Redesigning a nanobody against a DUF7716 domain

A tryptophan stands out among the aspartates and glutamates of this site on the target, a DUF7716 domain-containing protein from Bacillota. All structures and binding effects described here are computed, not measured.

Target, possibly one domain of the protein: MEKLIDLREVLVNVEKFSWEDSLFLPPTETWSLDTNCAILNTDDLDDEEEPRFAIDNNLKDALTIQDVQGVVMNIREQHPECTDDDLLKALLHYYQHDAFIVL

Starting nanobody: QVQLQESGGGLVQAGGSLRLSCAASGRRVRSRAMGWFRQAPGKEREFVAAIRSNGGSTYDADSVKGRFAISRDNAKNTVYLQMNSLKPEDTAVYYCAATKSRSIDVDPEKYKYWGQGTQVTVSS

In silico complex, binder last:
């Protein structure tokens, strides 16, 4: 069921979400752990098409869940006791720099 | 939807070269890591090479390192596999594949989209 969830929920529980889906976030890069986001499937969409739920909630296709799973796995390998804030920093770095964060 | 179409396969003598192409189209194809896999008759599909979505890094299987080079041209939505110093054991159907991620993966189960394949036959 399509719904808004906190970015924290996605990052902390990323393994529970399908790698085939995409993470949709507000169009600004000032995301926080409390940012509302959605996980939506885009497999049946054309390049310019956006899910109705994303349009209605002003969300953009930011990263795939496969990307997010890789980010979380990477930072946990570097810092097994990483905090929720560490997860967020790793996600932002990956999005902005197109590379995994290096601690 | 993402579609991938390979071309450039054929028959070549051992020691020769071929360049495979993969035309990609569809949603966010420039944001996907791309890979080449191959499958010989009676064998499992084998990783050959992969390239990050932005082209900034590549990874080659040990069996082809130094002989094959993957590259991409995002302006043309095309991925290439330059194959040099070909050997009879390189004979296989070569598949282009795309992840959903920007990042390289060697595991074929992490590739959502696959082309139909192109035959490469290396004769002695």
């Amino acid at each position: 069921m399509e719904k808004l969830i906190d970015l924290r929920e996605v990052l902390v529980n990323v393994e529970k979400f399908s790698w085939e889906d995409s993470l949709f976030l507000p169009p600004t890069e000032t995301w926080s752990l409390d940012t509302n986001c959605a996980i939506l499937n885009t497999d049946d969409l054309d390049d310019e098409e956006e899910p109705r739920f994303a349009i209605d909630n002003n969300l953009k296709d930011a990263l795939t869940i496969q990307d997010v799973q890789g980010v979380v796995m990477n930072i946990r390998e570097q810092h097994p006791e990483c905090t929720d804030d560490d997860l967020l920093k790793a996600l932002l770095h990956y999005y902005q720099h197109d590379a995994f964060i290096v601690l | 939807q993402v579609q991938l179409q390979e071309s450039g396969g054929g028959l070549v003598q051992a020691g020769g070269s071929l360049r495979l192409s993969c035309a990609a189209s569809g949603r966010r194809v420039r944001s996907r890591a791309m890979g080449w896999f191959r499958q010989a008759p009676g064998k499992e599909r084998e990783f050959v090479a992969a390239i990050r979505s932005n082209g900034g890094s590549t990874y080659d299987a040990d069996s082809v390192k130094g002989r094959f080079a993957i590259s991409r041209d995002n302006a043309k939505n095309t991925v290439y596999l330059q194959m040099n110093s070909l050997k009879p054991e390189d004979t296989a159907v070569y598949y282009c594949a795309a992840t959903k991620s920007r990042s390289i993966d060697v595991d074929p189960e992490k590739y959502k989209y696959w082309g139909q394949g192109t035959q490469v036959t290396v004769s002695s």

Numbering is sequential along each chain and follows no antibody scheme. Each round changes the reference, the best nanobody so far, and is compared with it. Changes are kept only where stated.

1. Arginine 27 to leucine, with tyrosine 113 to phenylalanine, ranks far worse. In the reference, CDR1's Arg27 forms salt bridges with target Glu50 and Asp61 and hydrogen-bonds to the backbone of Asp46 and Glu49. Leucine can do neither, and phenylalanine lacks the hydroxyl that bonds to target Asp43. No reliable binding pose emerges.

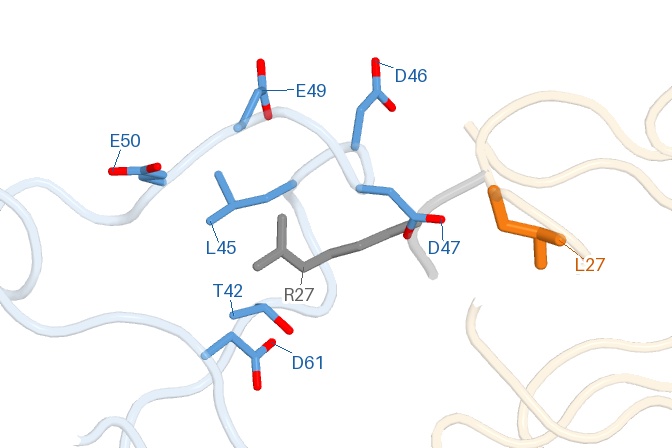
Arginine 27 to leucine near Asp46, Glu49, Glu50 and Asp61, with the old side chain gray, the new orange and target residues blue. In every panel, a dashed line is a polar contact in that particular model; the discussion ignores those that don't recur across predictions.

2. With serine 53 to threonine, lysine 100 to arginine and serine 103 to asparagine, the modelled interface deteriorates. In CDR3, Arg100 reproduces the lysine's contacts, while Asn103 trades a hydrogen bond to target Tyr94 for packing against target Phe100. CDR2's position 53 remains marginal. The lost bond may contribute, as may a lost salt bridge between binder Arg52 and target Asp98.

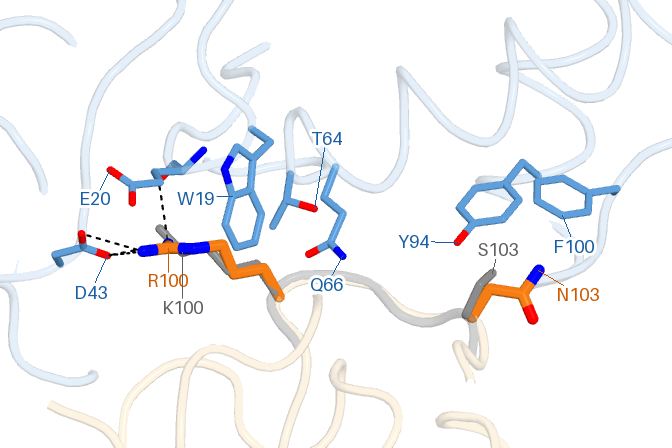
Lysine 100 to arginine and serine 103 to asparagine, with target Trp19, Asp43, Tyr94 and Phe100.

3. Arginine 27 to leucine plus serine 101 to glutamine is expected to give a much weaker binder. CDR1 again gives up its salt bridges to target Glu50 and Asp61, and a longer side chain replaces the serine that hydrogen-bonds to target Asp67. The model cannot place this variant confidently.

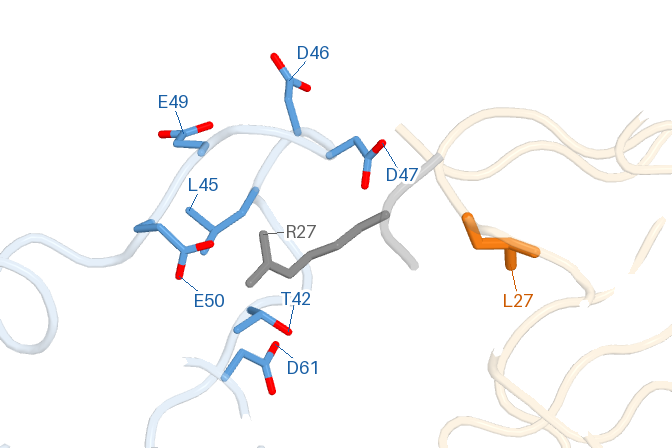
Arginine 27 to leucine, overlaid on the reference pose near target Glu50 and Asp61.

4. Arginine 27 to threonine and lysine 110 to glutamate are together predicted to be strongly deleterious. Threonine is too short and uncharged to replace the arginine, and Glu110 puts negative charge where CDR3's backbone bonds to target Gln66. The pose is uncertain, plausibly because both changes make the binder less complementary to an acidic surface.

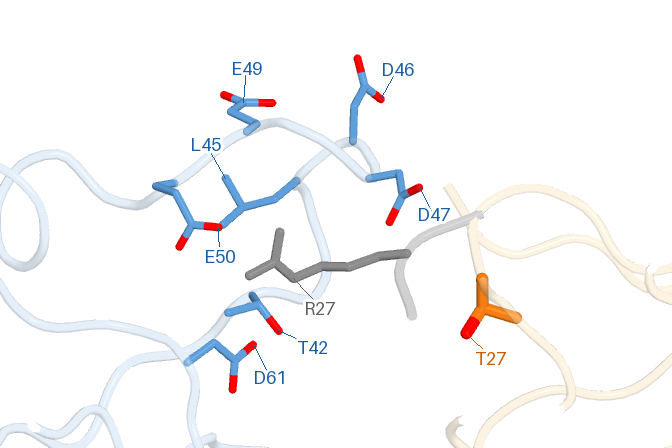
Arginine 27 to threonine, overlaid on the reference pose near target Asp46, Glu50 and Asp61.

5. The modelled interaction gets much weaker with arginine 102 to threonine and lysine 110 to serine. The reference's Arg102 packs against target Tyr94, bonds to its backbone and pairs with Asp98. Losing that reach, along with another positive charge, may explain why no dependable pose remains.

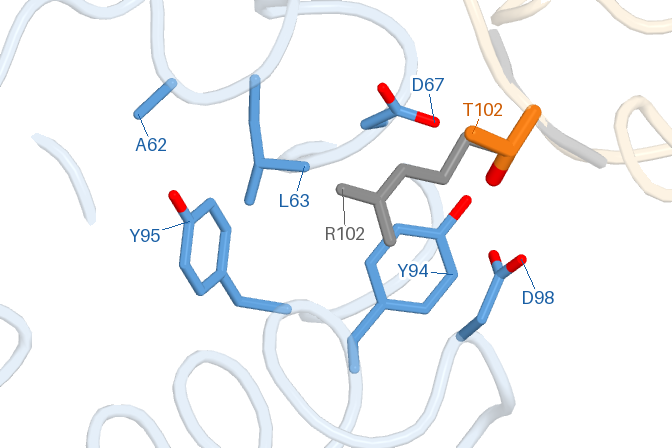
Arginine 102 to threonine, overlaid on the reference pose near target Asp67, Tyr94 and Asp98.

6. Glycine 26 to serine, with threonine 99 to valine, ranks worse. Ser26 gains a hydrogen bond to target Asp47, but neighbouring Arg27 loses its packing against target Thr42 and Leu45 and its bond to Glu49. Val99, like the threonine, only grazes target Gln66. The new bond seems to cost CDR1 some of its fit.

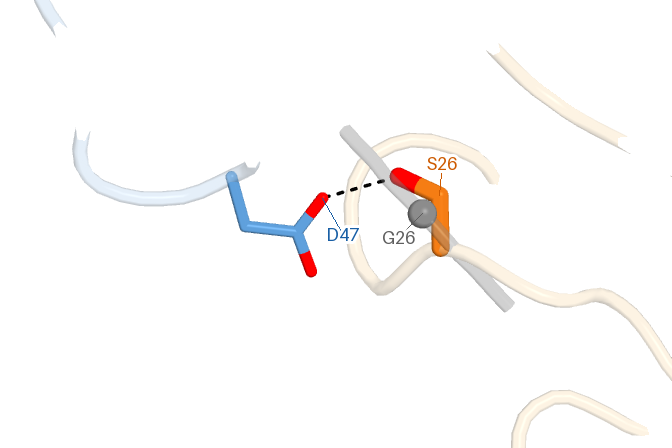
Glycine 26 to serine beside target Asp47.

7. After arginine 28 to serine and lysine 112 to histidine, the modelled interface deteriorates sharply. In the reference, Arg28 pairs with target Asp61, while Lys112 rests on target Trp19 and bridges Glu20 and Asp43. Serine and a mostly neutral histidine are poor substitutes for those charges, and no convincing pose is found.

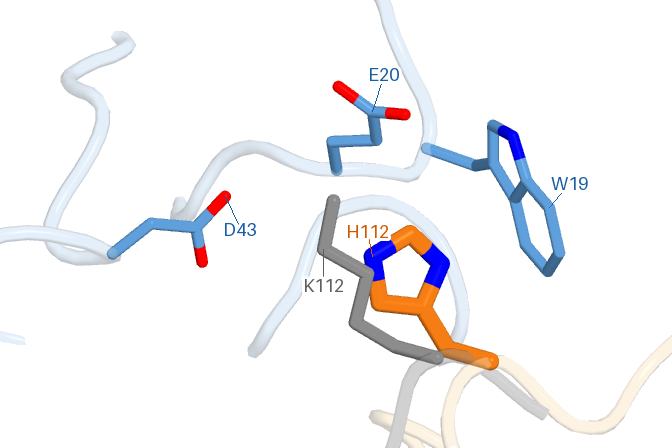
Lysine 112 to histidine near target Trp19, Glu20 and Asp43.

8. Changing arginine 27 to tyrosine and arginine 28 to tyrosine is expected to make a far weaker binder. Tyrosines offer bulk and hydrogen bonding but no salt bridges to target Glu50 or Asp61. The placement becomes unreliable, suggesting that this patch needs charge as well as size.

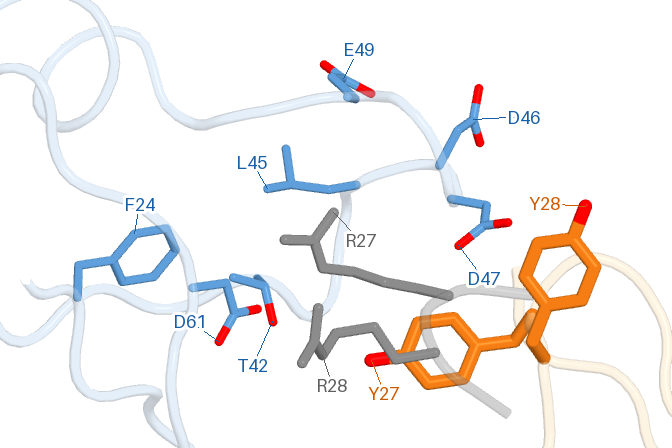
Both arginine to tyrosine changes, at 27 and 28, overlaid on the reference pose near target Asp47 and Asp61.

9. Lysine 100 to leucine, with aspartate 105 to proline, ranks better. Leucine gives up the salt bridge to target Asp43 and the bond to Glu20, yet keeps the packing against Trp19, Glu20, Thr64 and Gln66 and the backbone bonds to the last two. Packing therefore appears sufficient here. Pro105 makes no lasting contact, but removes a negative charge and may stiffen CDR3. Both changes enter the reference.

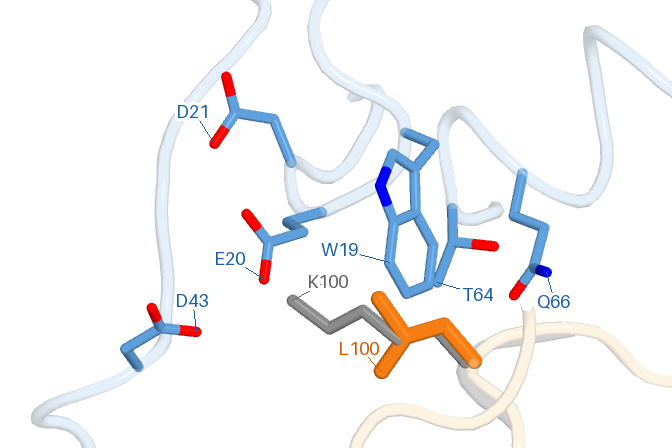
Lysine 100 to leucine among target Trp19, Glu20, Asp43, Thr64 and Gln66.

10. Threonine 99 to serine, serine 101 to alanine and serine 103 to proline make the modelled interaction much weaker. Ala101 loses the hydrogen bond to target Asp67, and Pro103 merely packs against target Tyr94 where serine bonded to it. Binder Arg102 also loses its bond to that tyrosine's backbone, while position 99 stays peripheral. The loop probably suffers from shedding these bonds together.

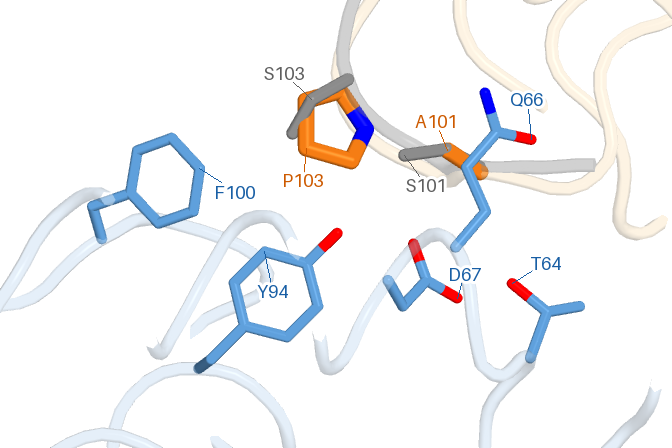
Serine 101 to alanine and serine 103 to proline, with target Gln66, Asp67, Tyr94 and Phe100.

11. Leucine 100 to tyrosine with serine 101 to asparagine ranks far worse. Both enlarge residues that sit against target Gln66 and bond to it through their backbones. Crowding is possible, but without a trustworthy pose the cause stays open.

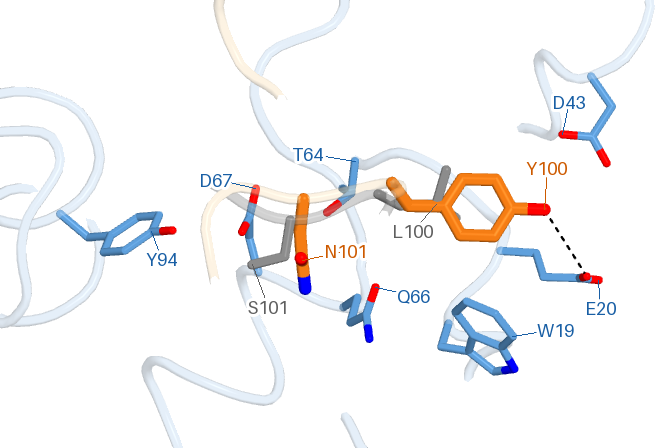
Leucine 100 to tyrosine and serine 101 to asparagine near target Trp19, Gln66 and Asp67.

12. Arginine 52 to serine plus proline 108 to glutamate is predicted to be beneficial. Ser52 abandons the arginine's salt bridge and other contacts with target Asp98, and position 108 has no persistent contact before or after. Binder Gln1 gains a bond to the backbone of target Asp43, but the contacts do not really explain the gain. Both changes are carried forward.

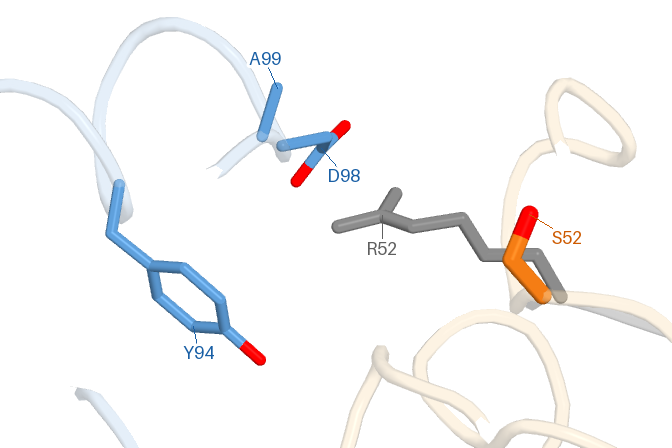
Arginine 52 to serine near target Tyr94 and Asp98.

13. A much weaker binder is expected from arginine 27 to leucine with lysine 112 to asparagine. The nanobody adopts a different pose, in which Leu27 only brushes target Trp19 and Gln66, and Asn112 has no steady partner. The lost salt bridges, to target Glu50 and Asp61 and to Glu20 and Asp43, probably held the original orientation.

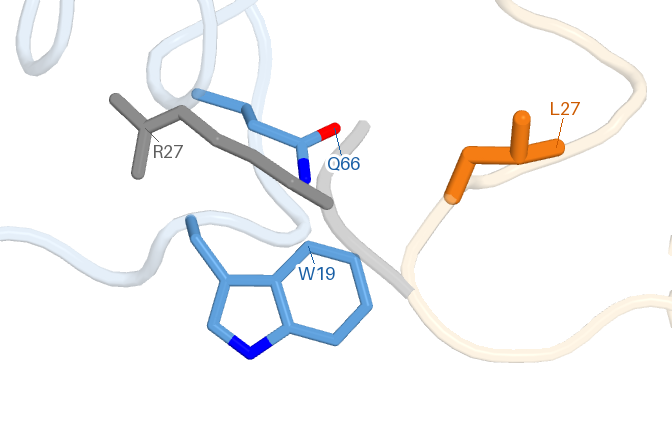
Arginine 27 to leucine near target Trp19 and Gln66, with the reference overlaid on the new pose.

14. The modelled interface deteriorates greatly with leucine 100 to valine and arginine 102 to isoleucine. The shorter Val100 loses its packing against target Glu20 and its backbone bond to Gln66. Ile102 still touches target Tyr94 and Asp98, but lacks the salt bridge and the bonds to the backbone of Tyr94 and Tyr95. Nonpolar contact alone seems insufficient there.

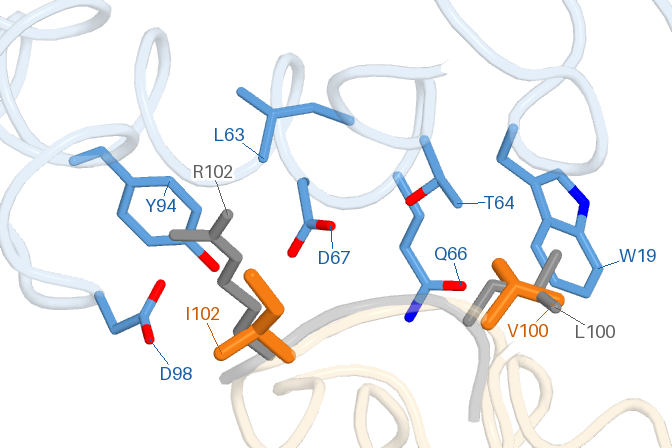
Leucine 100 to valine and arginine 102 to isoleucine, with target Trp19, Gln66, Tyr94 and Asp98.

15. Arginine 28 to serine, combined with leucine 100 to asparagine, is predicted to be highly deleterious. Ser28 keeps a backbone bond to target Asp47 but loses the salt bridge to Asp61. Asn100 bonds to the backbone of target Trp19 instead of packing against it and Glu20, apparently a poor use of an aromatic surface. Either loss could dominate.

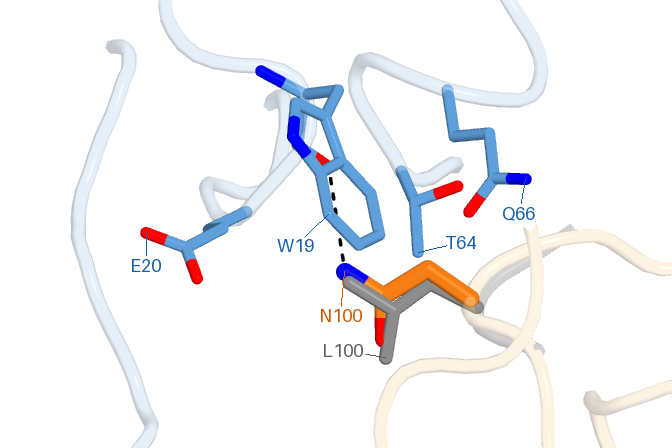
Leucine 100 to asparagine among target Trp19, Glu20, Thr64 and Gln66.

16. Serine 101 to isoleucine and tyrosine 113 to arginine rank far worse. Ile101 still packs against target Gln66 and Asp67, but its backbone bond to Gln66 disappears, perhaps because the branched side chain displaces the loop. Arg113 finds no stable partner, and new CDR2 bonds to target Asp98 do not compensate.

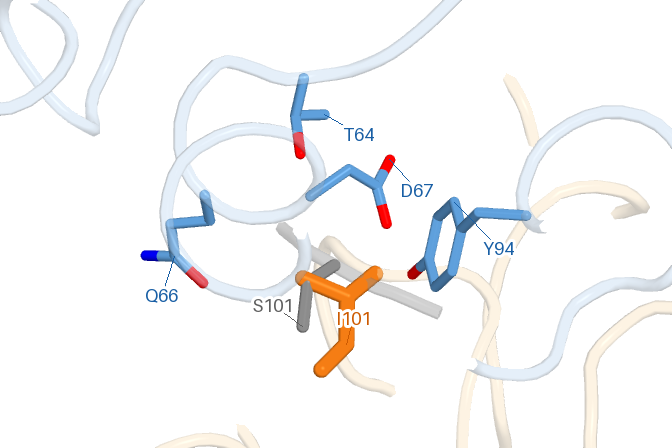
Serine 101 to isoleucine beside target Gln66 and Asp67.

17. Leucine 100 to tyrosine with lysine 112 to arginine is predicted to be neutral, so the reference stands. Tyr100 retains leucine's packing and hydrogen-bonds to target Asp43, but loses the backbone bond to Thr64. Arg112 preserves the salt bridges to target Glu20 and Asp43 and leans on Trp19. Since tyrosine can fit, Asn101 becomes the likelier cause in round 11.

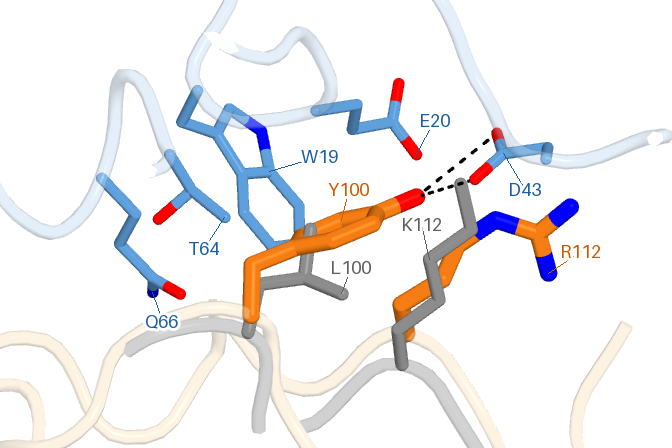
Leucine 100 to tyrosine and lysine 112 to arginine, with target Trp19, Glu20 and Asp43.

18. With glycine 26 to serine and asparagine 54 to threonine, the modelled interaction gets weaker. Position 54 stays at the fringe of target Asp98. As in round 6, Ser26 bonds to target Asp47 while Arg27 loses its packing against target Thr42 and Leu45. The repeat suggests that glycine's flexibility helps seat the arginine.

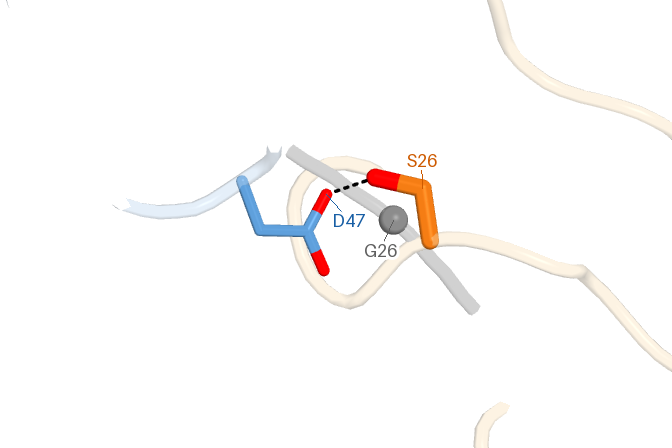
Glycine 26 to serine next to target Asp47.

19. Arginine 30 to serine, serine 31 to arginine and serine 103 to phenylalanine are expected to give a stronger binder. Phe103 exchanges the hydrogen bond to target Tyr94 for broad packing against target Gln66, Asp67, Gly70, Tyr94 and Phe100. Ser30 has no steady contact and Arg31 only skims target Ala62, but binder Arg28 now pairs with target Asp47 and Glu50. The ring is a plausible source of the gain, although the CDR1 shift may share it. All three changes are kept.

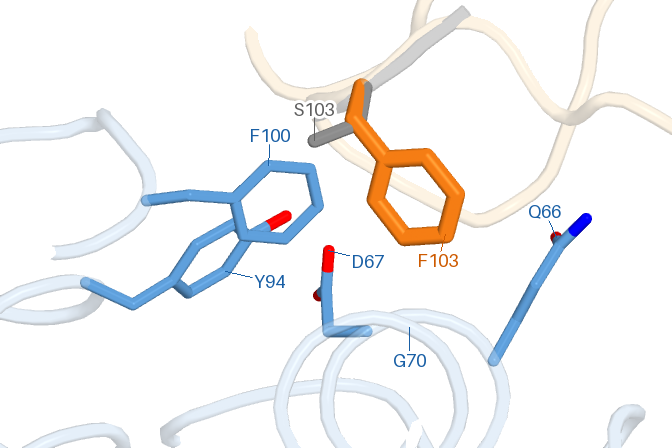
Serine 103 to phenylalanine among target Gln66, Asp67, Gly70, Tyr94 and Phe100.

The best design combines the changes of rounds 9, 12 and 19. It ranks far better than the start, and its predicted interface is confident.

Final nanobody: QVQLQESGGGLVQAGGSLRLSCAASGRRVSRRAMGWFRQAPGKEREFVAAISSNGGSTYDADSVKGRFAISRDNAKNTVYLQMNSLKPEDTAVYYCAATLSRFIPVDEEKYKYWGQGTQVTVSS

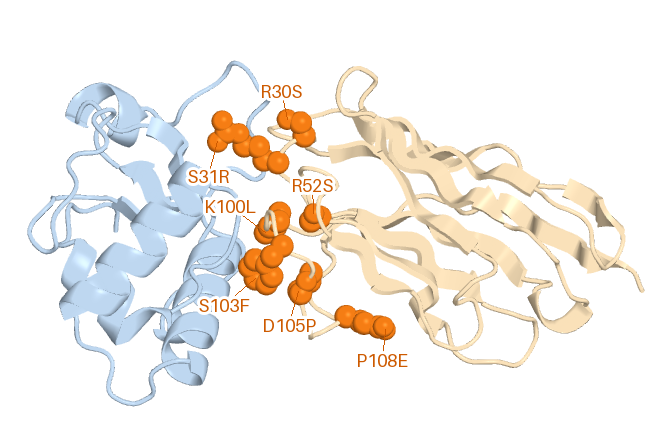
The final complex, with the target pale blue, the binder pale orange and side chains that differ from the start as orange spheres.

The predictions favor long, positive side chains at the target's acidic patches. Binder Arg27 and Arg28 serve the cluster of Asp47, Glu50 and Asp61, Arg102 reaches Asp98, and lysine or arginine at binder position 112 bridges Glu20 and Asp43. Between these anchors they favor packing: binder Leu100 against target Trp19, with tyrosine apparently tolerated, and binder Phe103 against target Gly70, Tyr94 and Phe100. A small serine at binder position 101 helps keep CDR3's backbone bonded to target Gln66.

They disfavor neutralizing the anchors, replacing binder Ser101, putting valine or asparagine at binder position 100, and trading binder Gly26 for an extra hydrogen bond. Not every salt bridge needs preserving, since those of binder Lys100 and Arg52 disappear in designs that rank better. Because every round combines changes, these preferences for single positions remain inferences.